How does a small protein hold on to a surface crowded with arginines? That was the chemical problem posed by this site on the murein DD-endopeptidase MepM, from an unclassified Microbacterium. Arginine offers a charged tip and a greasy stem, and here it lay among exposed leucines and aromatic rings. Every structure and outcome that follows was computed, and none was measured in an assay.

The target sequence, possibly a single domain of the enzyme, was: MARQFWEYPISGDTAAHKRRGGGPATDYAVPSGTALYAPFTGRIEPFANEDGGKGIRLVGSRFTLNVQHLSRNDLYKRNALRLWRTRIAISGNTGKSTGPHVHAWILDRKTGRRMSFLEWQRMRGHRLAAASKRFLGIK

The starting binder, a helical protein of 93 residues, was: MTLEERYDLGLEKIDKDYDKDIDKDTYEKQLIKLYMSMMDFIPDPTDDPEYLEKVAELKDEADELYKKGDYEGIKDIILEREALYEEYFDELF

Structure prediction before any mutation:
Amino acid sequence: MARQFWEYPISGDTAAHKRRGGGPATDYAVPSGTALYAPFTGRIEPFANEDGGKGIRLVGSRFTLNVQHLSRNDLYKRNALRLWRTRIAISGNTGKSTGPHVHAWILDRKTGRRMSFLEWQRMRGHRLAAASKRFLGIK
Amino acid sequence: MTLEERYDLGLEKIDKDYDKDIDKDTYEKQLIKLYMSMMDFIPDPTDDPEYLEKVAELKDEADELYKKGDYEGIKDIILEREALYEEYFDELF
């Protein structure tokens, strides 16, 4: 399985973004031109703005992933289905960015709360570990 | 070969074909065909009879839609099954 964007070194976190007036997010030092893969099944929503450059949202059943500073956000049509682990975009250094990286955050649409990608992973990791204990005999 | 390995190999082939094939609608159909080939092997997160019954109903509906060539309907089924999974997680915590 290809290296996931969250397996690259963290170059920025929520505290760093807050000092710059931004919301929760995690920056990963991903080289430009790196394929990004879906952490969950969802539909693609491309977007762009001056600060974040090219971005996509991956709209799942509950969570929306946001990834920004992409070189390519146009691989798939709006609302295209992307299954877990399928390619969703290509990293870059677009928008207001001082070097190649992926700026990643999660919206919990049930609560309206924004989380950094790292915070979301920690939450999911805990819940997944508990679920795995229940499924150890189920294959 | 594990289920994850089969899934990853299927995805690699589809992505390789997509990069060579300019028809994005064909790509999405291949992705749905991969899902349909594997949906009976996806592990359930629980042995709760109510959950398993709901998943079985979704699988039956997906099979009927697949016979009709209604791939848009199957996308809705995939997302509905993901929503059931997320509901189960909330009930655990």

Each design was made from the best one so far, the parent, and compared with it.

The first mutation was L11V, in helix 1, where leucine lay against target R85 and T86. Honestly, the prediction looked like a large improvement. Valine kept only the T86 contact, while far away the backbone of binder A83 gained a hydrogen bond to target S61. Perhaps the shorter side chain let the binder seat better. This design became the parent.

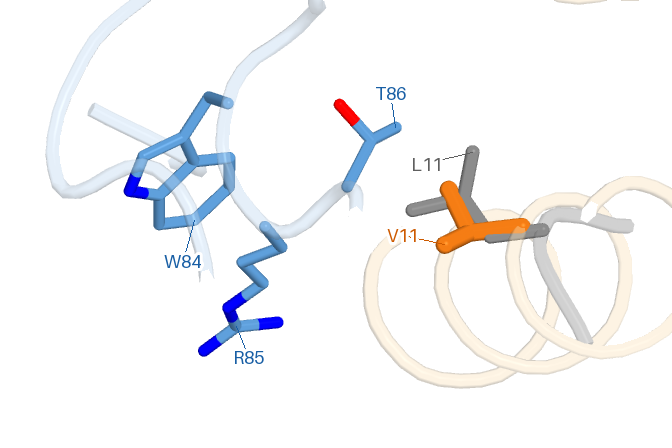
L11V beside target W84, R85 and T86, with the old side chain gray, the new one orange and target residues blue. Here and below, any dashes link polar atoms that lie close in one sampled model; the discussion ignores those that don't recur across predictions.

Next came Y18D. This helix 1 tyrosine hydrogen-bonded to the backbone of target L75 and rested on target Y76. Predicted affinity came back down. Aspartate found a hydrogen bond to Y76 and a salt bridge with target R87, but these apparently could not replace the backbone bond and the packing.

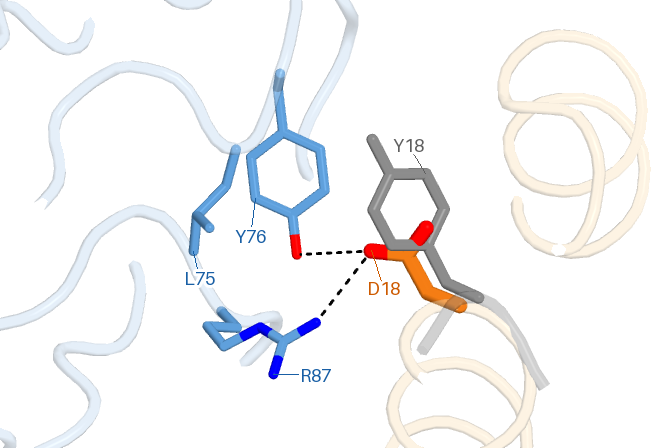
Y18D with target L75, Y76 and R87.

Consider Y18Q, at the same tyrosine. Relative to the parent, modelled affinity was essentially unchanged. Glutamine kept the bond to the target's L75 backbone, and both packed and hydrogen-bonded with Y76. That suggested the ring was dispensable if those jobs were done. The parent kept its tyrosine.

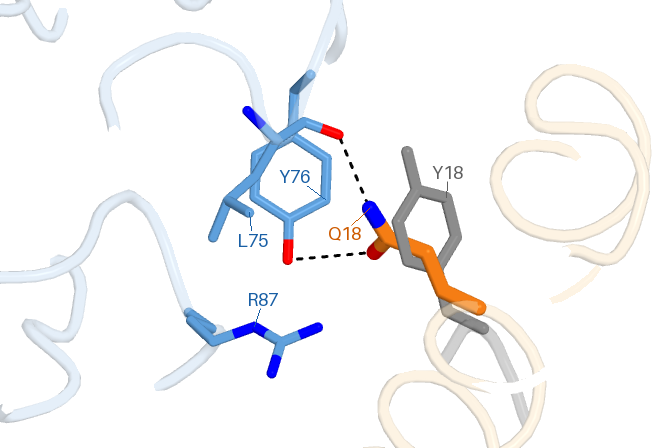
Y18Q with target L75, Y76 and R87.

In helix 4, E86A replaced a glutamate that paired with target R124 and lay along target R62 and F63. Under this mutation, predicted affinity fell steeply. Alanine merely grazed target S61, and the backbone bond from binder A83 to that serine vanished. Losing charge and packing together probably explained the cost.

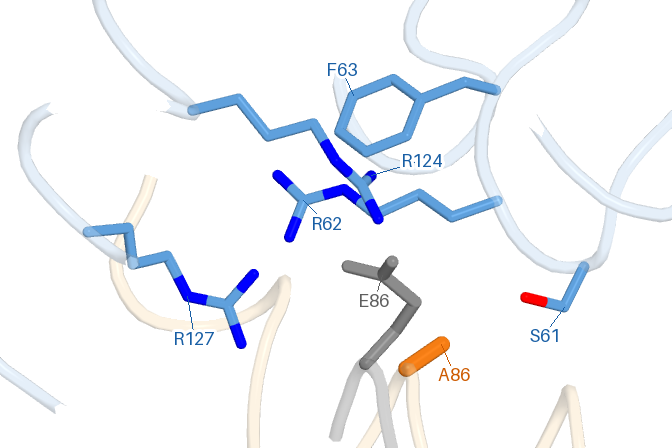
E86A among target S61, R62, F63, R124 and R127.

Back in helix 1, D15W put tryptophan where aspartate formed a salt bridge with target R82. The computed effect was strongly unfavorable. The complex could not be modelled with confidence, so there were no new contacts to read. Both lost charge and added bulk were plausible causes.

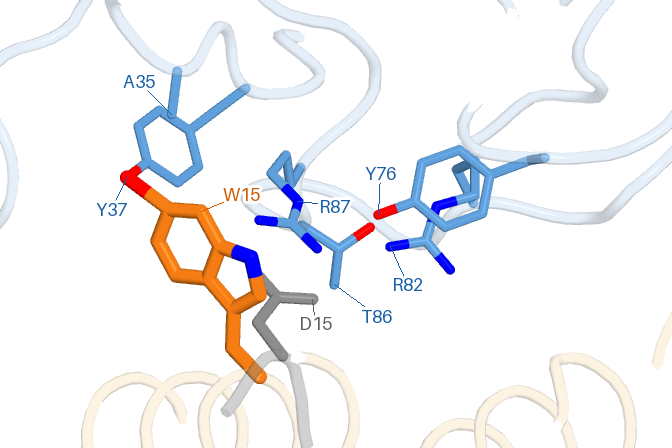
D15W near target Y37, Y76, R82, T86 and R87.

Binding was then modelled for D15Y, which replaced the same partner of target R82, and it suffered badly. Tyrosine leaned on target Y37 and hydrogen-bonded to the backbone of target R85, but the binder shifted and its E4, V11 and Y18 each lost a contact. The ring seemed to fit only at its neighbors' expense.

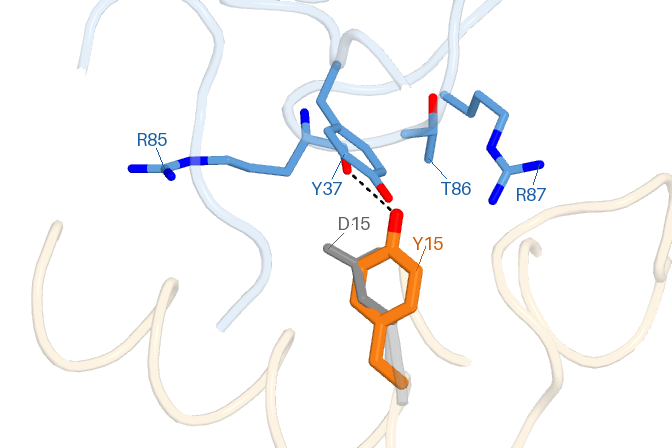
D15Y with target Y37, R85, T86 and R87, the old binder laid onto the new pose.

D15S swapped that salt-bridging aspartate for a small polar residue. Frankly, the prediction looked like a step backward, though a smaller one than with the rings. Serine made no lasting contact with the target. Together, the three variants suggested that the acid mattered and that bulk added a further penalty.

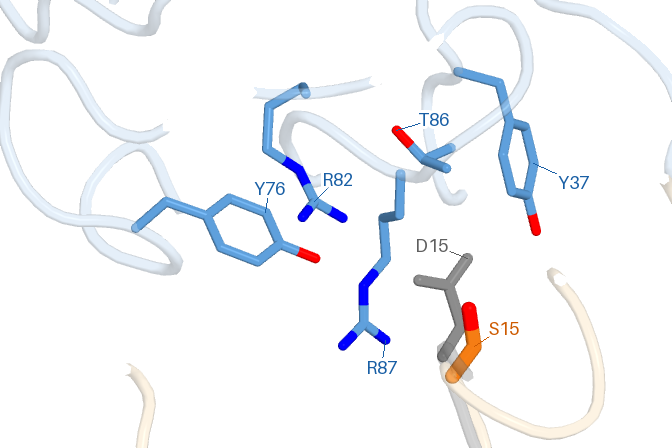
D15S near target Y37, Y76, R82, T86 and R87.

One design combined K75Y and E82Q in helix 4. The lysine touched target L81 and R43, close to the latter's like charge, while the glutamate lay on target T41 and bonded through its backbone to target S61. The affinity forecast was down. Tyrosine kept the packing and glutamine hydrogen-bonded to T41 and S61, but the pose moved and binder D76 lost its salt bridge with R43. That rearrangement may have outweighed any relief of repulsion, and neither mutation could be blamed alone.

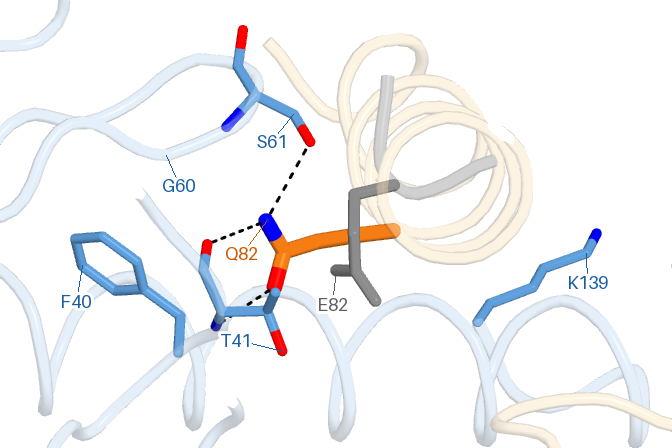
E82Q with target F40, T41, G60 and S61.

Take E4Y, at the start of helix 1, where glutamate packed against target R85 and paired with its charge. Predicted affinity was neither clearly raised nor lowered. Tyrosine settled on target W84 instead, so aromatic packing may have offset the lost salt bridge. The mutation was not kept.

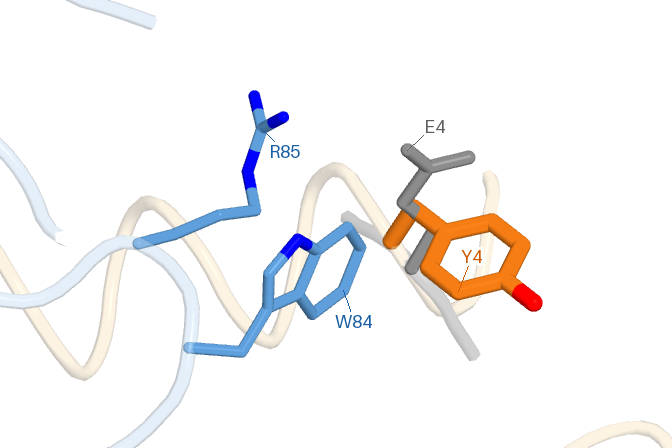
E4Y with target W84 and R85.

F89L changed a helix 4 phenylalanine that touched target R127, L128 and A131. With it, computed affinity went up. Leucine contacted only L128, but binder Y85 now reached L128 too, and binder L92 reached A131. A smaller hydrophobe may have let its neighbors approach the target helix. This became the parent, carrying L11V and F89L.

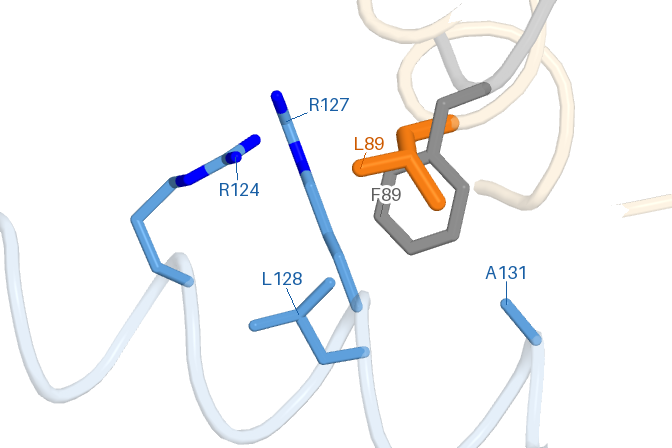
F89L against target R124, R127, L128 and A131.

D76E lengthened the helix 4 acid that paired with target R43. The predicted effect was negligible. Glutamate made the same salt bridge, suggesting that this flexible arginine could accept either length. Aspartate stayed.

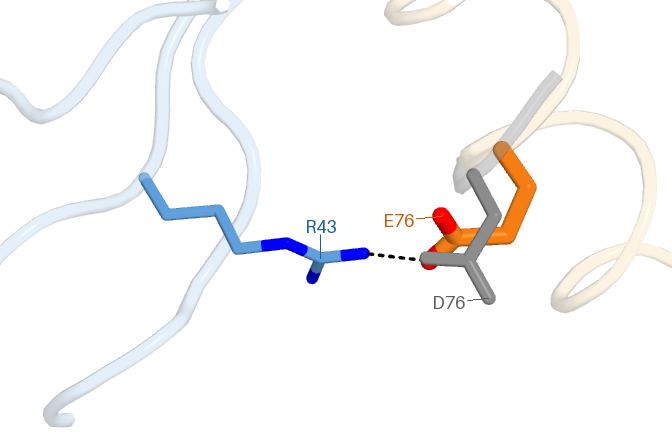
D76E with target R43.

L79E and E86D came together in helix 4. The leucine covered target T41, R43 and L81, and the glutamate held target R62, F63 and R124. When binding was computed, the pair hurt it. E79 traded its packing for a salt bridge with R43, while D86 kept the old partners and added a hydrogen bond to target S61. Lost hydrophobic cover at 79 seemed the likelier cause, though neither mutation was tested alone.

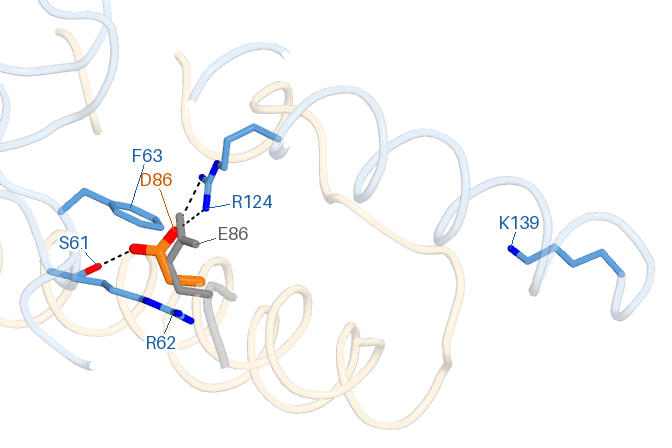
E86D among target S61, R62, F63 and R124.

F93D altered the binder's terminal residue, whose ring rested on target R127. In truth, the prediction looked like a wash. Aspartate stayed against R127 and added a salt bridge, perhaps too exposed to water to be worth much. It was not carried forward.

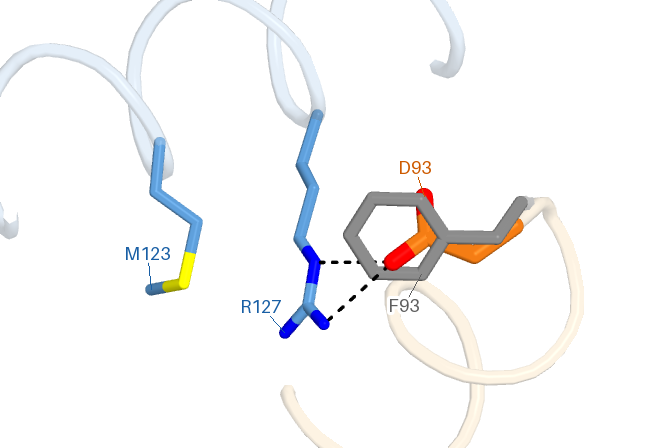
F93D with target M123 and R127.

F93M replaced that same ring on target R127 with a flexible chain. Modelled affinity came back flat. Methionine also lay on R127, so this position seemed tolerant of quite different chemistries. Phenylalanine remained.

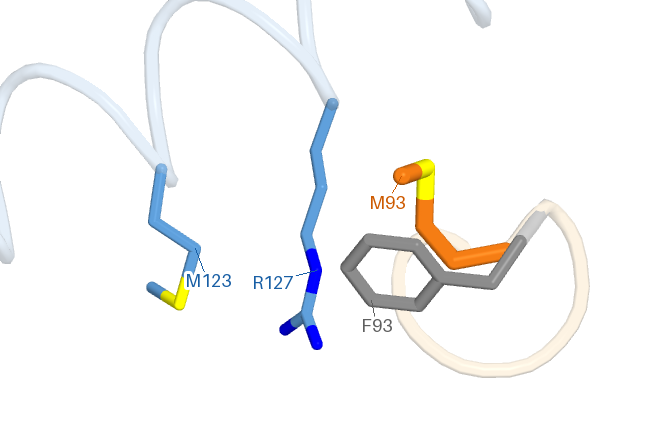
F93M with target M123 and R127.

Now consider F41Q, in helix 2, where phenylalanine had no consistent contact with the target. Predicted affinity was lowered relative to the parent. Glutamine had none either, so direct contacts did not explain the result. The ring may have supported the binder's own fold.

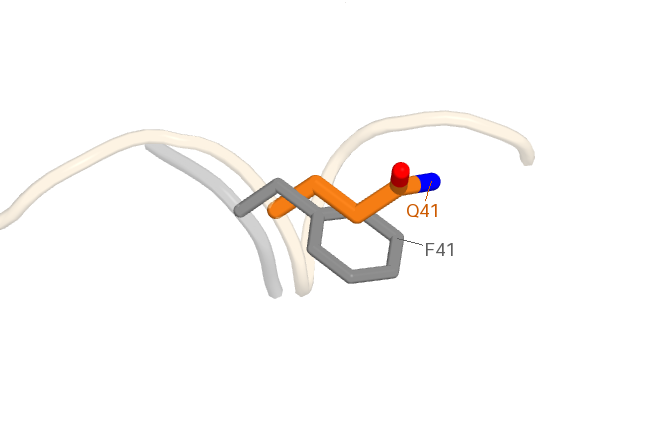
F41Q, with no target residue close enough to be drawn.

D21G and L92D changed two loops at once. The aspartate, following helix 1, had no regular target partner, and the leucine, near the tail, touched target A131. Under this pair, expected affinity rose sharply. Neither new residue held a stable contact, but binder V11 gained packing on target R85, binder L31 on target L81, and binder D15 bonded to the backbone of target R87. Glycine may have eased a turn, or the new acid may have suited the positive surroundings; the two could not be separated. Both entered the parent.

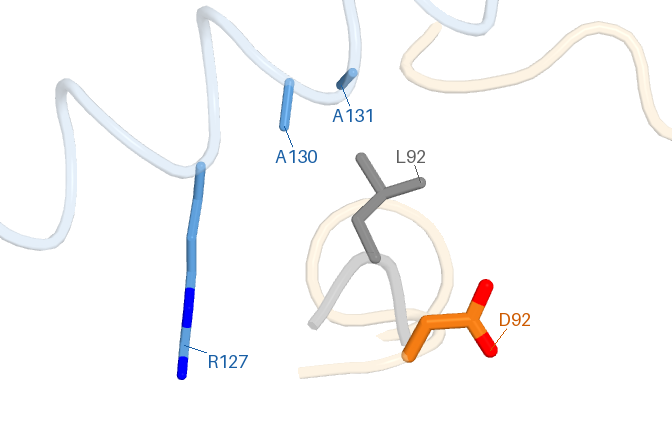
L92D near target R127, A130 and A131.

Y18L returned to the tyrosine that bonded to the target's L75 backbone and packed on its Y76. The prediction was strongly unfavorable. Leucine kept the packing but could not make the hydrogen bond. Although the parent had changed, this fitted the earlier variants: glutamine kept that bond and held level, while aspartate lost it and fell.

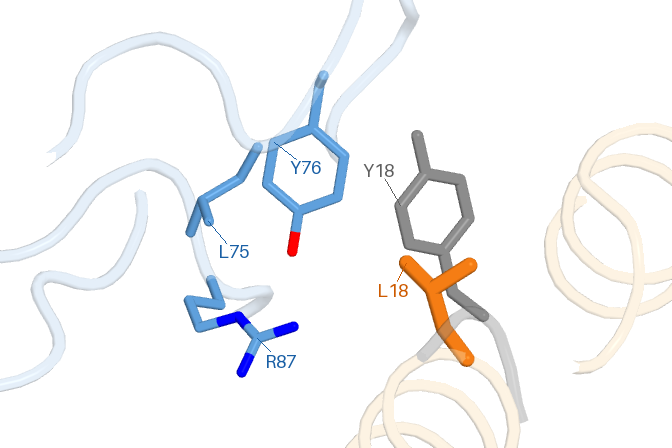
Y18L with target L75, Y76 and R87.

Y7D replaced a helix 1 tyrosine that lay on target W84 and R85 and hydrogen-bonded to the W84 backbone. Binding was modelled, and the mutation hurt it greatly. Aspartate only brushed R85, the pose shifted, and binder E4 and D8 both lost their salt bridges to that arginine. The tyrosine probably anchored this end of the helix.

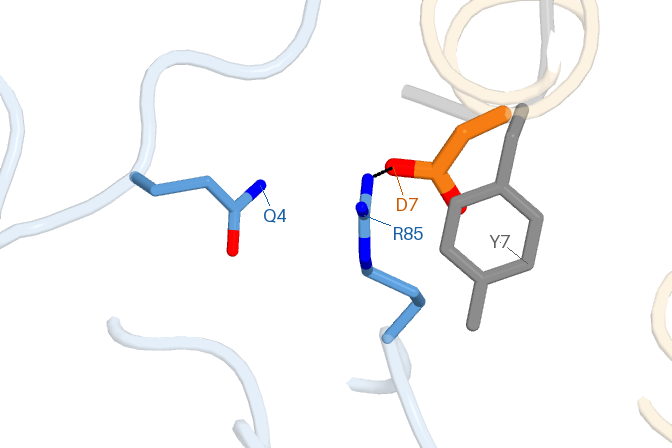
Y7D with target Q4 and R85, the old binder laid onto the new pose.

The best design overall carried L11V, D21G, F89L and L92D. It was predicted to bind far better than the starting binder, with a confidently modelled interface.

Its sequence was: MTLEERYDLGVEKIDKDYDKGIDKDTYEKQLIKLYMSMMDFIPDPTDDPEYLEKVAELKDEADELYKKGDYEGIKDIILEREALYEEYLDEDF

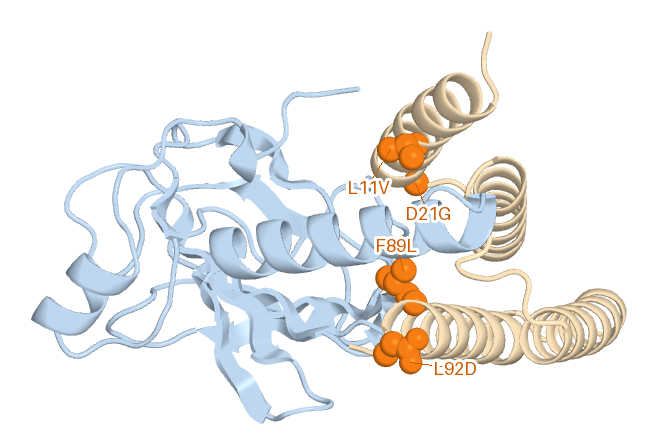
The final complex, with the target pale blue, the binder pale orange and side chains that differ from the start as orange spheres.

So what did this target want? The predictions favored acids in particular places: binder D15 against target R82, and binder E86 against target R124. Further salt bridges ran from binder D8, D19, D76 and D90, though their necessity was not tested. The predictions also favored side chains that could pack while hydrogen-bonding to the target's backbone: tyrosine at 7 for W84, and tyrosine or glutamine at 18 for L75.

Compact hydrophobes did best at binder positions 11 and 89, with valine on target T86 and leucine on target L128. Phenylalanine at 41, and probably leucine at 79, were worth keeping, as was the pairing of G21 with D92. Positions 4, 76 and 93 tolerated the changes tried. The predictions argued against bulk or loss of the acid at 15, alanine at 86, and giving up the backbone hydrogen bonds at 7 and 18. Even among so many arginines, a new acid was not favored where it displaced one of those anchors.